The target was an RloB-like protein from Actinomycetes.

Target sequence: MAARRFPREGSGRRRGPVRRSARTLLIVCGSKETERQYLQGLRDHLRNPAVAVKVLGKACSPAQLVAYTIGQRDLADGYDEVWCVFDVDQFHDVDEAVIQARRAGIKVAVSNPCFEVWLLLHFADHRVHVETYKKLLPLLRKHVPAYDKTRVDFAAYRQGLKAAAERAESLDPTGDHHARNPSSGVWQLTNRMTDPDAP

Starting nanobody, numbered sequentially along the chain: DVQLVESGGGLVQAGGSLGLSCAASGTIGRILLVGWYRQAPGKQREMVATSISNGSIIYADSAKGRFTISRDNAKNTVYLQMNSLKPEDTAVYYCNYNLFESPDDFKEYWGQGTQVTVSS

Predicted starting complex, target first:
Amino acid sequence: MAARRFPREGSGRRRGPVRRSARTLLIVCGSKETERQYLQGLRDHLRNPAVAVKVLGKACSPAQLVAYTIGQRDLADGYDEVWCVFDVDQFHDVDEAVIQARRAGIKVAVSNPCFEVWLLLHFADHRVHVETYKKLLPLLRKHVPAYDKTRVDFAAYRQGLKAAAERAESLDPTGDHHARNPSSGVWQLTNRMTDPDAP
Amino acid sequence: DVQLVESGGGLVQAGGSLGLSCAASGTIGRILLVGWYRQAPGKQREMVATSISNGSIIYADSAKGRFTISRDNAKNTVYLQMNSLKPEDTAVYYCNYNLFESPDDFKEYWGQGTQVTVSS
Repeated sequence: MAARRFPREGSGRRRGPVRRSARTLLIVCGSKETERQYLQGLRDHLRNPAVAVKVLGKACSPAQLVAYTIGQRDLADGYDEVWCVFDVDQFHDVDEAVIQARRAGIKVAVSNPCFEVWLLLHFADHRVHVETYKKLLPLLRKHVPAYDKTRVDFAAYRQGLKAAAERAESLDPTGDHHARNPSSGVWQLTNRMTDPDAP
Repeated sequence: DVQLVESGGGLVQAGGSLGLSCAASGTIGRILLVGWYRQAPGKQREMVATSISNGSIIYADSAKGRFTISRDNAKNTVYLQMNSLKPEDTAVYYCNYNLFESPDDFKEYWGQGTQVTVSS
């Protein structure tokens, strides 16, 4: 016996379509400017109706960021996904942060040594060890001569986004190897923002 | 306006135990994160044990099974019980508090450090 489905009957005046709730993403970044501005710019450029994205920035260490994020999520019901975005840099609490995030069901996007690796991958397939932000900066400035970590414009990176994701995935296929240098797990986050239904 | 005082360090033979404490005084807000770190001569400061506001605890691999962090919130004191001590545990031990100053802001505080020396 086949189940029947009937179209919704109208009353002569059409009501608006039934809306599905967008997936809600909370993203909490380890700086006030760089990651936040990039991710907000990506969100605004995508204008993806399937995803509602809130991006927060908090200048602190990875473990502090994760502890703060747990508190923010507990105060705010209903996010489908919660992400922390932070750097390896010179921090000594990255492993602790990753463990605490996993226990709390919070996803992490970690960049080694820093987020600017992810930015560089928009322009170049860089695989050679880069010790610090200071050593990375000249490499990035070959492509973005006026690069300023306090004023990130996503438009400068838009055309390279697909390549960046492929290159970052090649460096860290699961997003779980934050000890690898260079690496960035940000590609998993941007994929979620772009197509939350993709495998 | 928050002061941290570590105590309980000293000299102990390998296999022995020490209990460290860190008392916070002043205007003490809610805890975001609290923990113990150590620094041996010529080495970087490293995490030993941390506890976040929801009670979840992380130990360094070198401390698991031997060290226990605990808190007494009524006394604003955090403890580190160290058992089965090894010469490799010799270091200055620091307590670290991250305390809310307001509902949405927090500040980090470090103690002055207490020396732990484990003789072979």

All structures and changes in binding described here were computed, and none was measured.

The first variant combined L33R in CDR1 with T50N in CDR2 and ranked far lower than the starting design, the initial reference. Binder L33 had packed against target A67, whereas T50 had no stable contact. The variant could not be placed reliably on the target. A charged arginine may suit the small, nonpolar alanine poorly, but the substitutions were not separated.

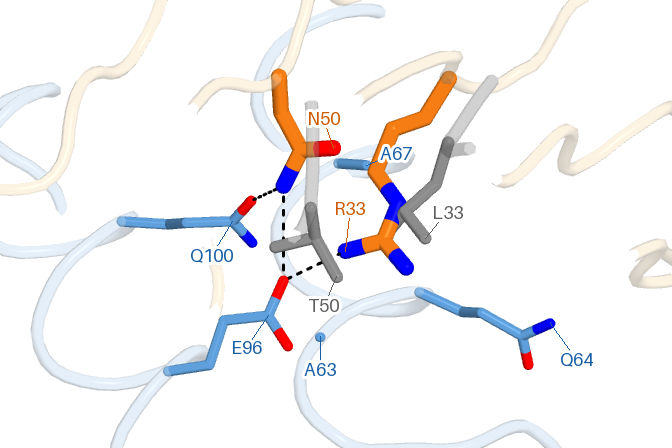
L33R and T50N near target A63, Q64, A67, E96 and Q100, with old side chains in gray, new ones in orange and target residues in blue. Here and below, any dashes link polar atoms that lie close in one sampled model; the discussion ignores those that don't recur across predictions.

I58N, in CDR2, was predicted to impair binding severely. The isoleucine had rested against target I99, Q100 and R103, and with asparagine no dependable binding mode emerged. This design may have relied on that nonpolar packing.

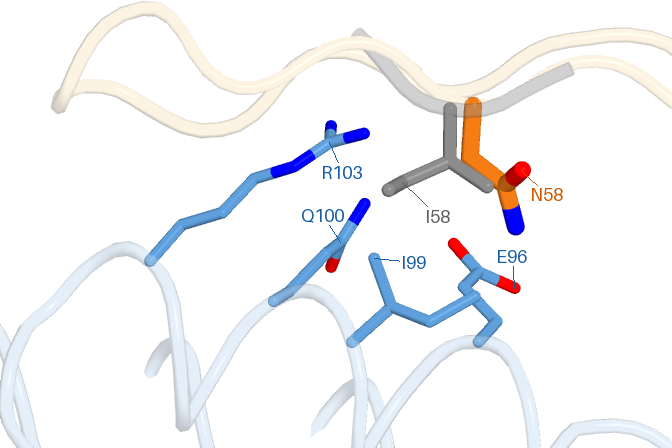
I58N beside target E96, I99, Q100 and R103.

Pairing T50F with I52V in CDR2 was expected to reduce affinity sharply. Binder I52 had packed on target A67 and Q100, but the variant's placement was uncertain. Either the added bulk at position 50 or the shorter side chain at 52 could have been responsible.

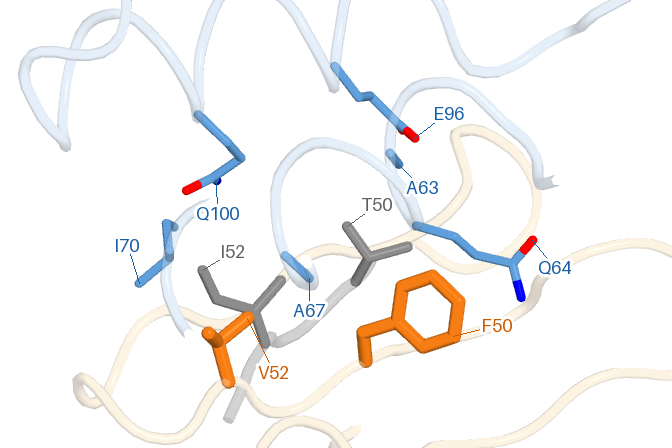
T50F and I52V near target A63, Q64, A67, I70, E96 and Q100.

With I52F and S53V, also in CDR2, the design came out far ahead in the prediction and became the reference. Binder F52 kept the contacts with target A67 and Q100 and extended to A63, V66 and E96. V53 packed on target I70, where serine had made no lasting contact. Binder N54 also reached I70, and P103 gained a backbone hydrogen bond to target Q72. Fuller nonpolar coverage of the helical surface probably helped, although neither substitution could be credited alone.

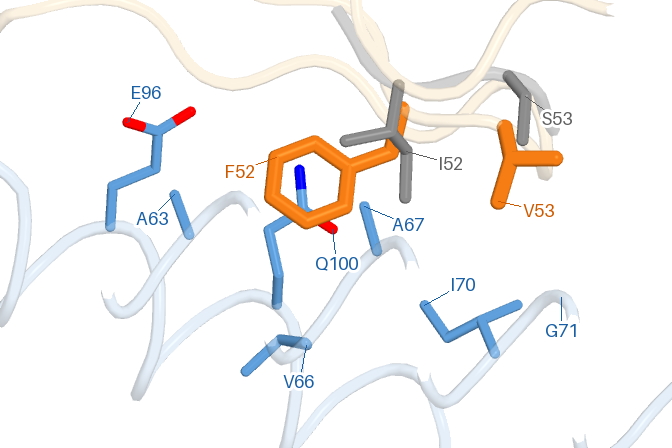
I52F and S53V with target A63, V66, A67, I70, G71, E96 and Q100.

F106E, in CDR3, was predicted to diminish binding greatly. The phenylalanine had lain against target K58, C60, Q64 and Y68, and the glutamate variant had no reliable placement. A carboxylate presumably could not replace the ring's broad packing, even with a lysine nearby.

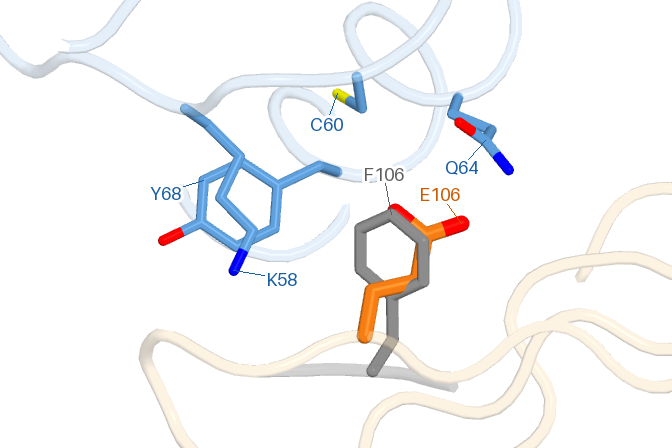
F106E, laid onto the reference pose, with target K58, C60, Q64 and Y68.

The CDR1 substitution R30H ranked far below the reference. The arginine had only grazed target G71, yet histidine left the binding mode unresolved. So light a contact did not explain the size of the loss.

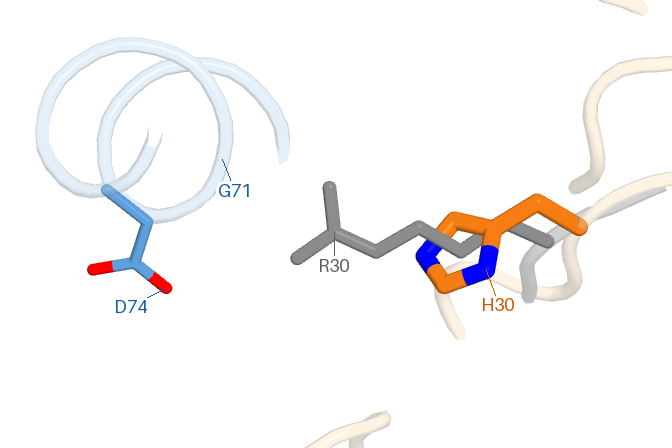
R30H, superimposed on the reference pose, near target G71 and D74.

I57V, in CDR2, came out far behind in the prediction. The backbone hydrogen bond to target R103 survived, and binder L33 and M47 gained packing on target A67 and E96, respectively. However, binder T50 lost its hydrogen bond and packing with E96, and F52 left target A63. This suggested that the smaller side chain had acted indirectly, by shifting how CDR2 sat.

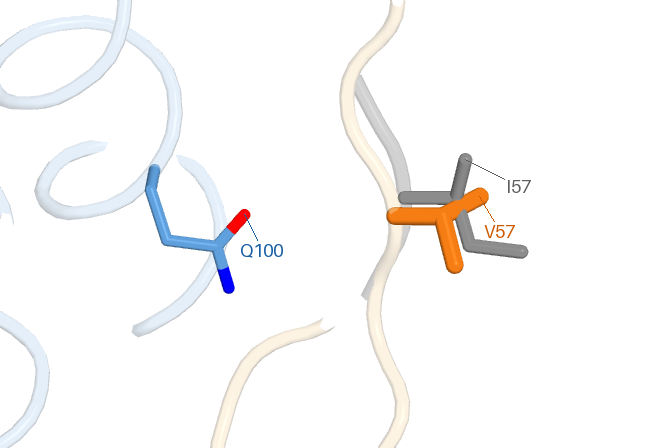
I57V near target Q100.

Together, N54D in CDR2 and P103E in CDR3 were expected to reduce affinity greatly. The original binder residues had provided packing on target I70 and a backbone hydrogen bond to Q72, and the variant could not be positioned with confidence. A charge beside the nonpolar isoleucine or the loss of proline's rigidity might each have contributed.

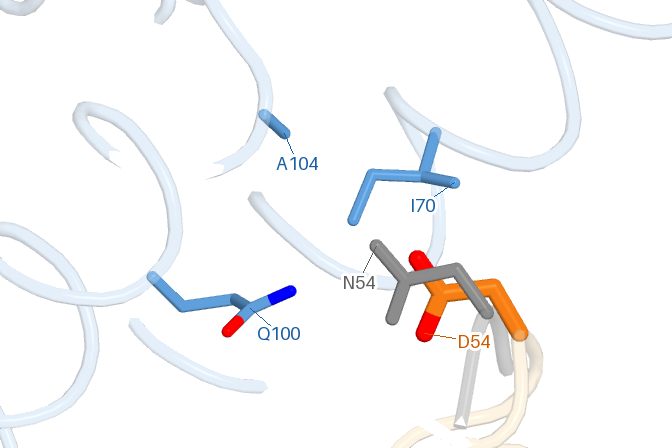
N54D with target I70, Q100 and A104.

A variant carrying D104E and F106R in CDR3 ranked far lower. Binder D104 had formed a backbone hydrogen bond with target K58, next to the patch covered by F106. No trustworthy pose was obtained. The result was consistent with a need for nonpolar packing at position 106, although D104E may have shared the responsibility.

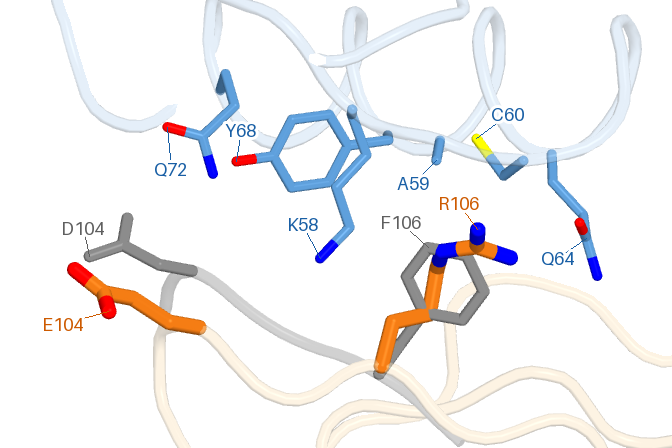
D104E and F106R, laid onto the reference pose, with target K58, A59, C60, Q64, Y68 and Q72.

D105E, in CDR3, was predicted to impair binding strongly. The aspartate had formed a salt bridge with target K58, on a strand, whereas glutamate made no persistent contact. Binder L32 also lost its packing on target Y68, while M47 gained some on E96. Keeping the charge was apparently insufficient when the side chain was longer.

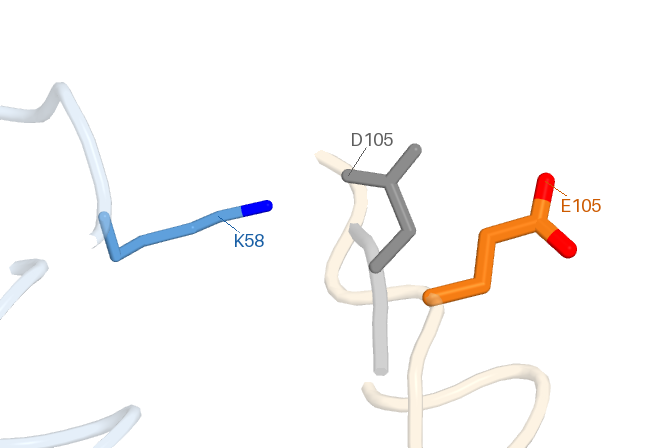
D105E beside target K58.

D105G, at the same position, fell far behind the reference in the prediction. Glycine only brushed target K58 and could not form the salt bridge. Both replacements thus pointed to the value of a short acidic side chain here, although glycine may also have loosened the loop.

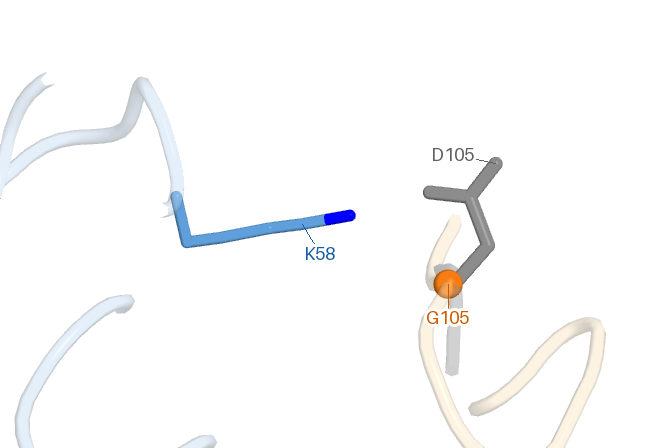
D105G beside target K58.

For S56G in CDR2, a large drop in affinity was expected. The serine had hydrogen-bonded to target Q100 and R103, which glycine scarcely touched. Binder T50 and F52 also lost contact with target E96, and new packing by binder L33 on target A67 and binder F100 on target G71 did not compensate. The serine hydroxyl probably helped to hold CDR2 against this polar stretch of helix.

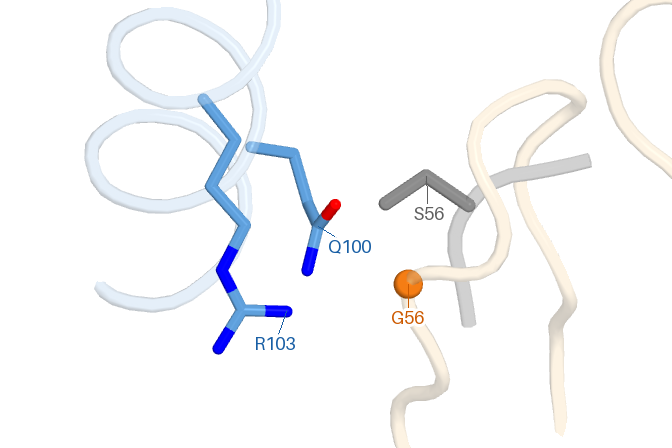
S56G with target Q100 and R103.

I58N, now made on the design carrying F52 and V53, was predicted to improve binding and became the reference. Isoleucine had packed on target E96, I99 and Q100, while asparagine packed on E96 only. Binder L32 moved from target Y68 to G71, L33 gained A67 and F100 gained Y68, whereas F52 lost A63 and N54 lost I70. The same substitution had ranked far lower in the starting design. Possibly F52 and V53 now supplied enough packing for a polar residue to be favored beside the glutamate.

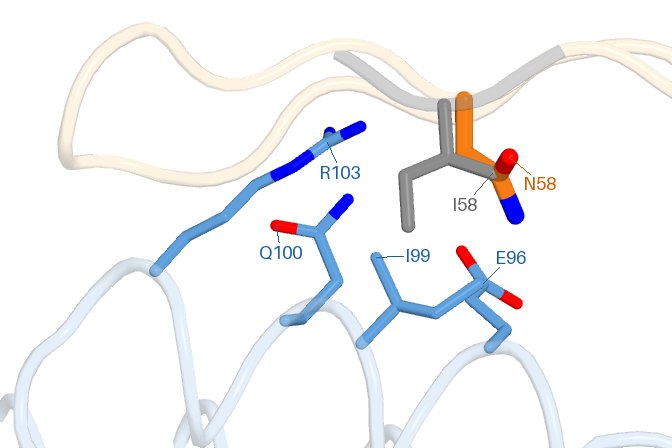
I58N in the design carrying F52 and V53, with target E96, I99, Q100 and R103.

F100L, in CDR3, was expected to enhance affinity and was carried forward as the reference. Phenylalanine had touched target Y68, G71, Q72 and L75, and leucine retained only Y68 and G71. The contacts alone did not explain the gain, but the smaller side chain may have fitted the helix more comfortably.

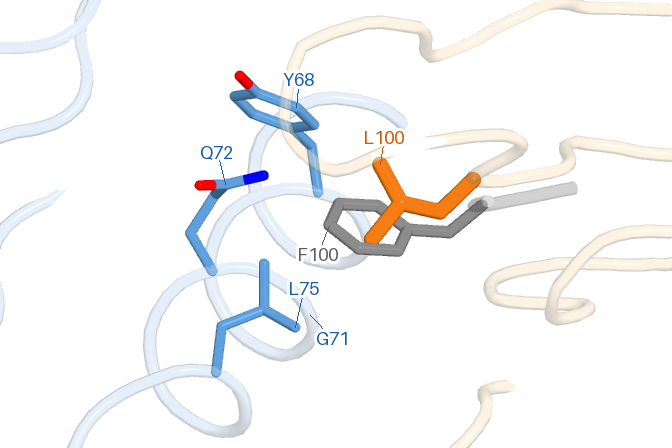
F100L with target Y68, G71, Q72 and L75.

L100G ranked far lower. Glycine offered nothing to replace the packing on target Y68 and G71. Binder R30 traded packing on target D74 for a hydrogen bond to the G71 backbone, L32 shifted from G71 to Y68, N54 regained I70, and S56 lost its hydrogen bond to target R103. Position 100 evidently still needed some nonpolar bulk.

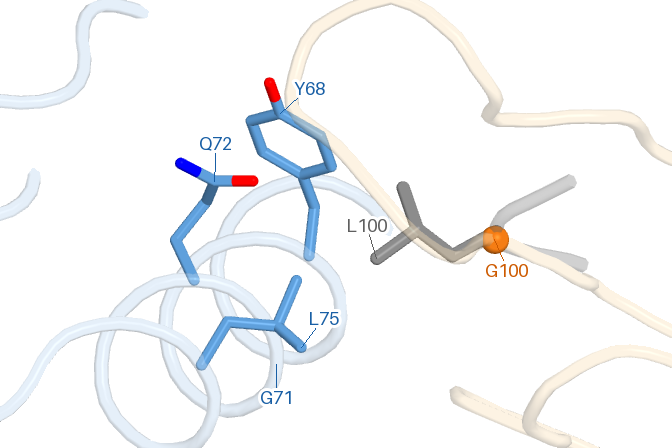
L100G with target Y68, G71, Q72 and L75.

The combination of L32V in CDR1 and T50N in CDR2 was predicted to diminish binding. Valine kept leucine's contact with target A67 but no longer reached G71, while asparagine preserved threonine's hydrogen bond to target E96. Binder F52 lost its packing on E96, and S56 its hydrogen bond to target R103. The shorter reach of valine was a plausible cause, but its effect was not isolated.

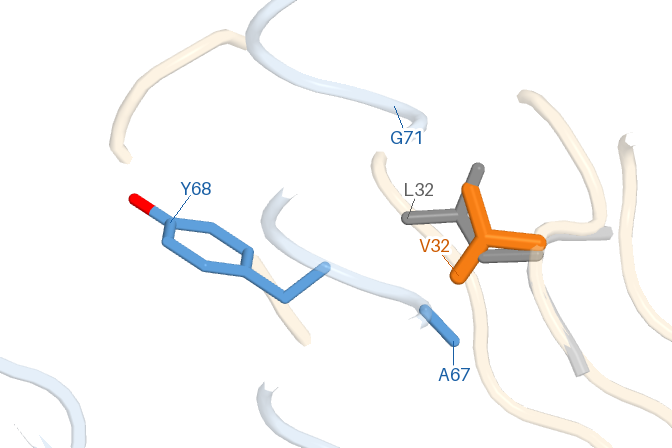
L32V with target A67, Y68 and G71.

R30K left predicted binding essentially unchanged, and the reference was retained. Arginine by then both packed on target D74 and formed a salt bridge with it, and lysine kept the salt bridge alone. A long, positively charged side chain seemed sufficient, which might also account for the earlier result with the shorter, largely neutral histidine.

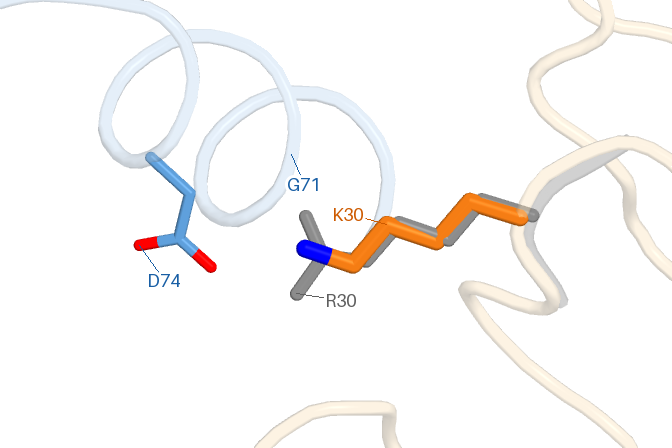
R30K near target G71 and D74.

L100I came out behind in the prediction. Isoleucine packed on target Y68 but missed G71, and binder P103 lost contact with target L75. Because the two side chains are isomers, the difference probably lay in shape, with branching close to the backbone fitting less well.

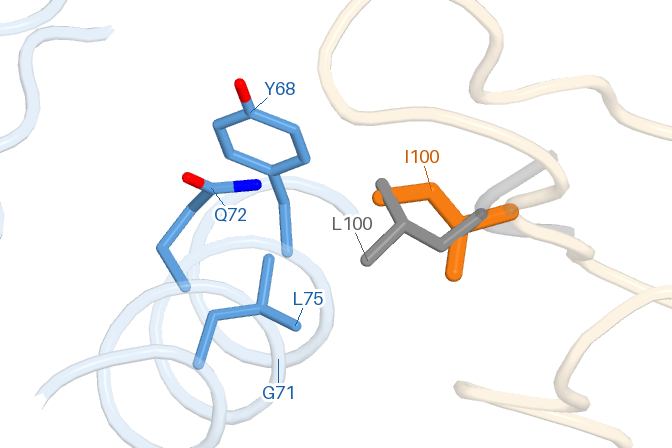
L100I with target Y68, G71, Q72 and L75.

The best design overall carried I52F, S53V, I58N and F100L. It ranked far higher than the starting nanobody, and its interface was predicted with confidence.

Final sequence: DVQLVESGGGLVQAGGSLGLSCAASGTIGRILLVGWYRQAPGKQREMVATSFVNGSINYADSAKGRFTISRDNAKNTVYLQMNSLKPEDTAVYYCNYNLLESPDDFKEYWGQGTQVTVSS

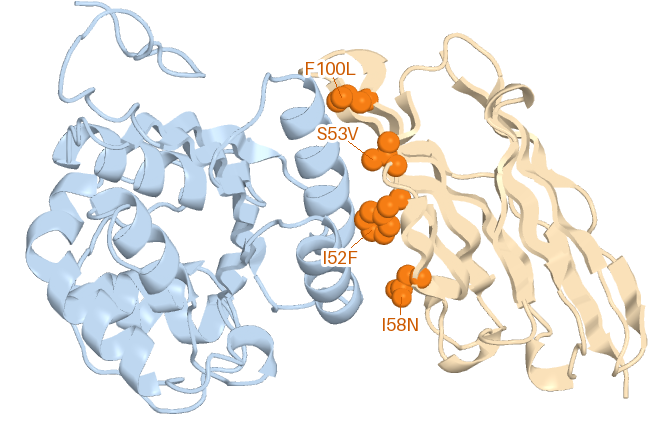
The final complex, with the target in pale blue, the binder in pale orange and the side chains that differ from the start as orange spheres.

Overall, the predictions favored nonpolar coverage of the target's helical surface from A63 to L75. Binder F52 spanned A63, V66 and A67, and V53 covered I70. L32 and L33 met A67, and F106 lay against K58, Q64 and Y68. At binder position 100, leucine suited target Y68 and G71 better than phenylalanine, isoleucine or glycine.

Around this packing, the preferred design supplied polar partners. Binder T50 and N58 hydrogen-bonded to target E96, S56 to target Q100 and R103, and the I57 backbone to R103. Binder N98 and E108 bonded to target Q64, and the P103 backbone to Q72. Arginine or lysine at binder position 30 paired with target D74. Aspartate was preferred at binder position 105, although its salt bridge to target K58 was not among the final modelled contacts.

The predictions disfavored charge at binder position 106, histidine at 30, valine at 57, glutamate at 105, and glycine at 56, 100 or 105. Asparagine at 58 was favored only once F52 and V53 were present, so a substitution's predicted value depended on the interface around it.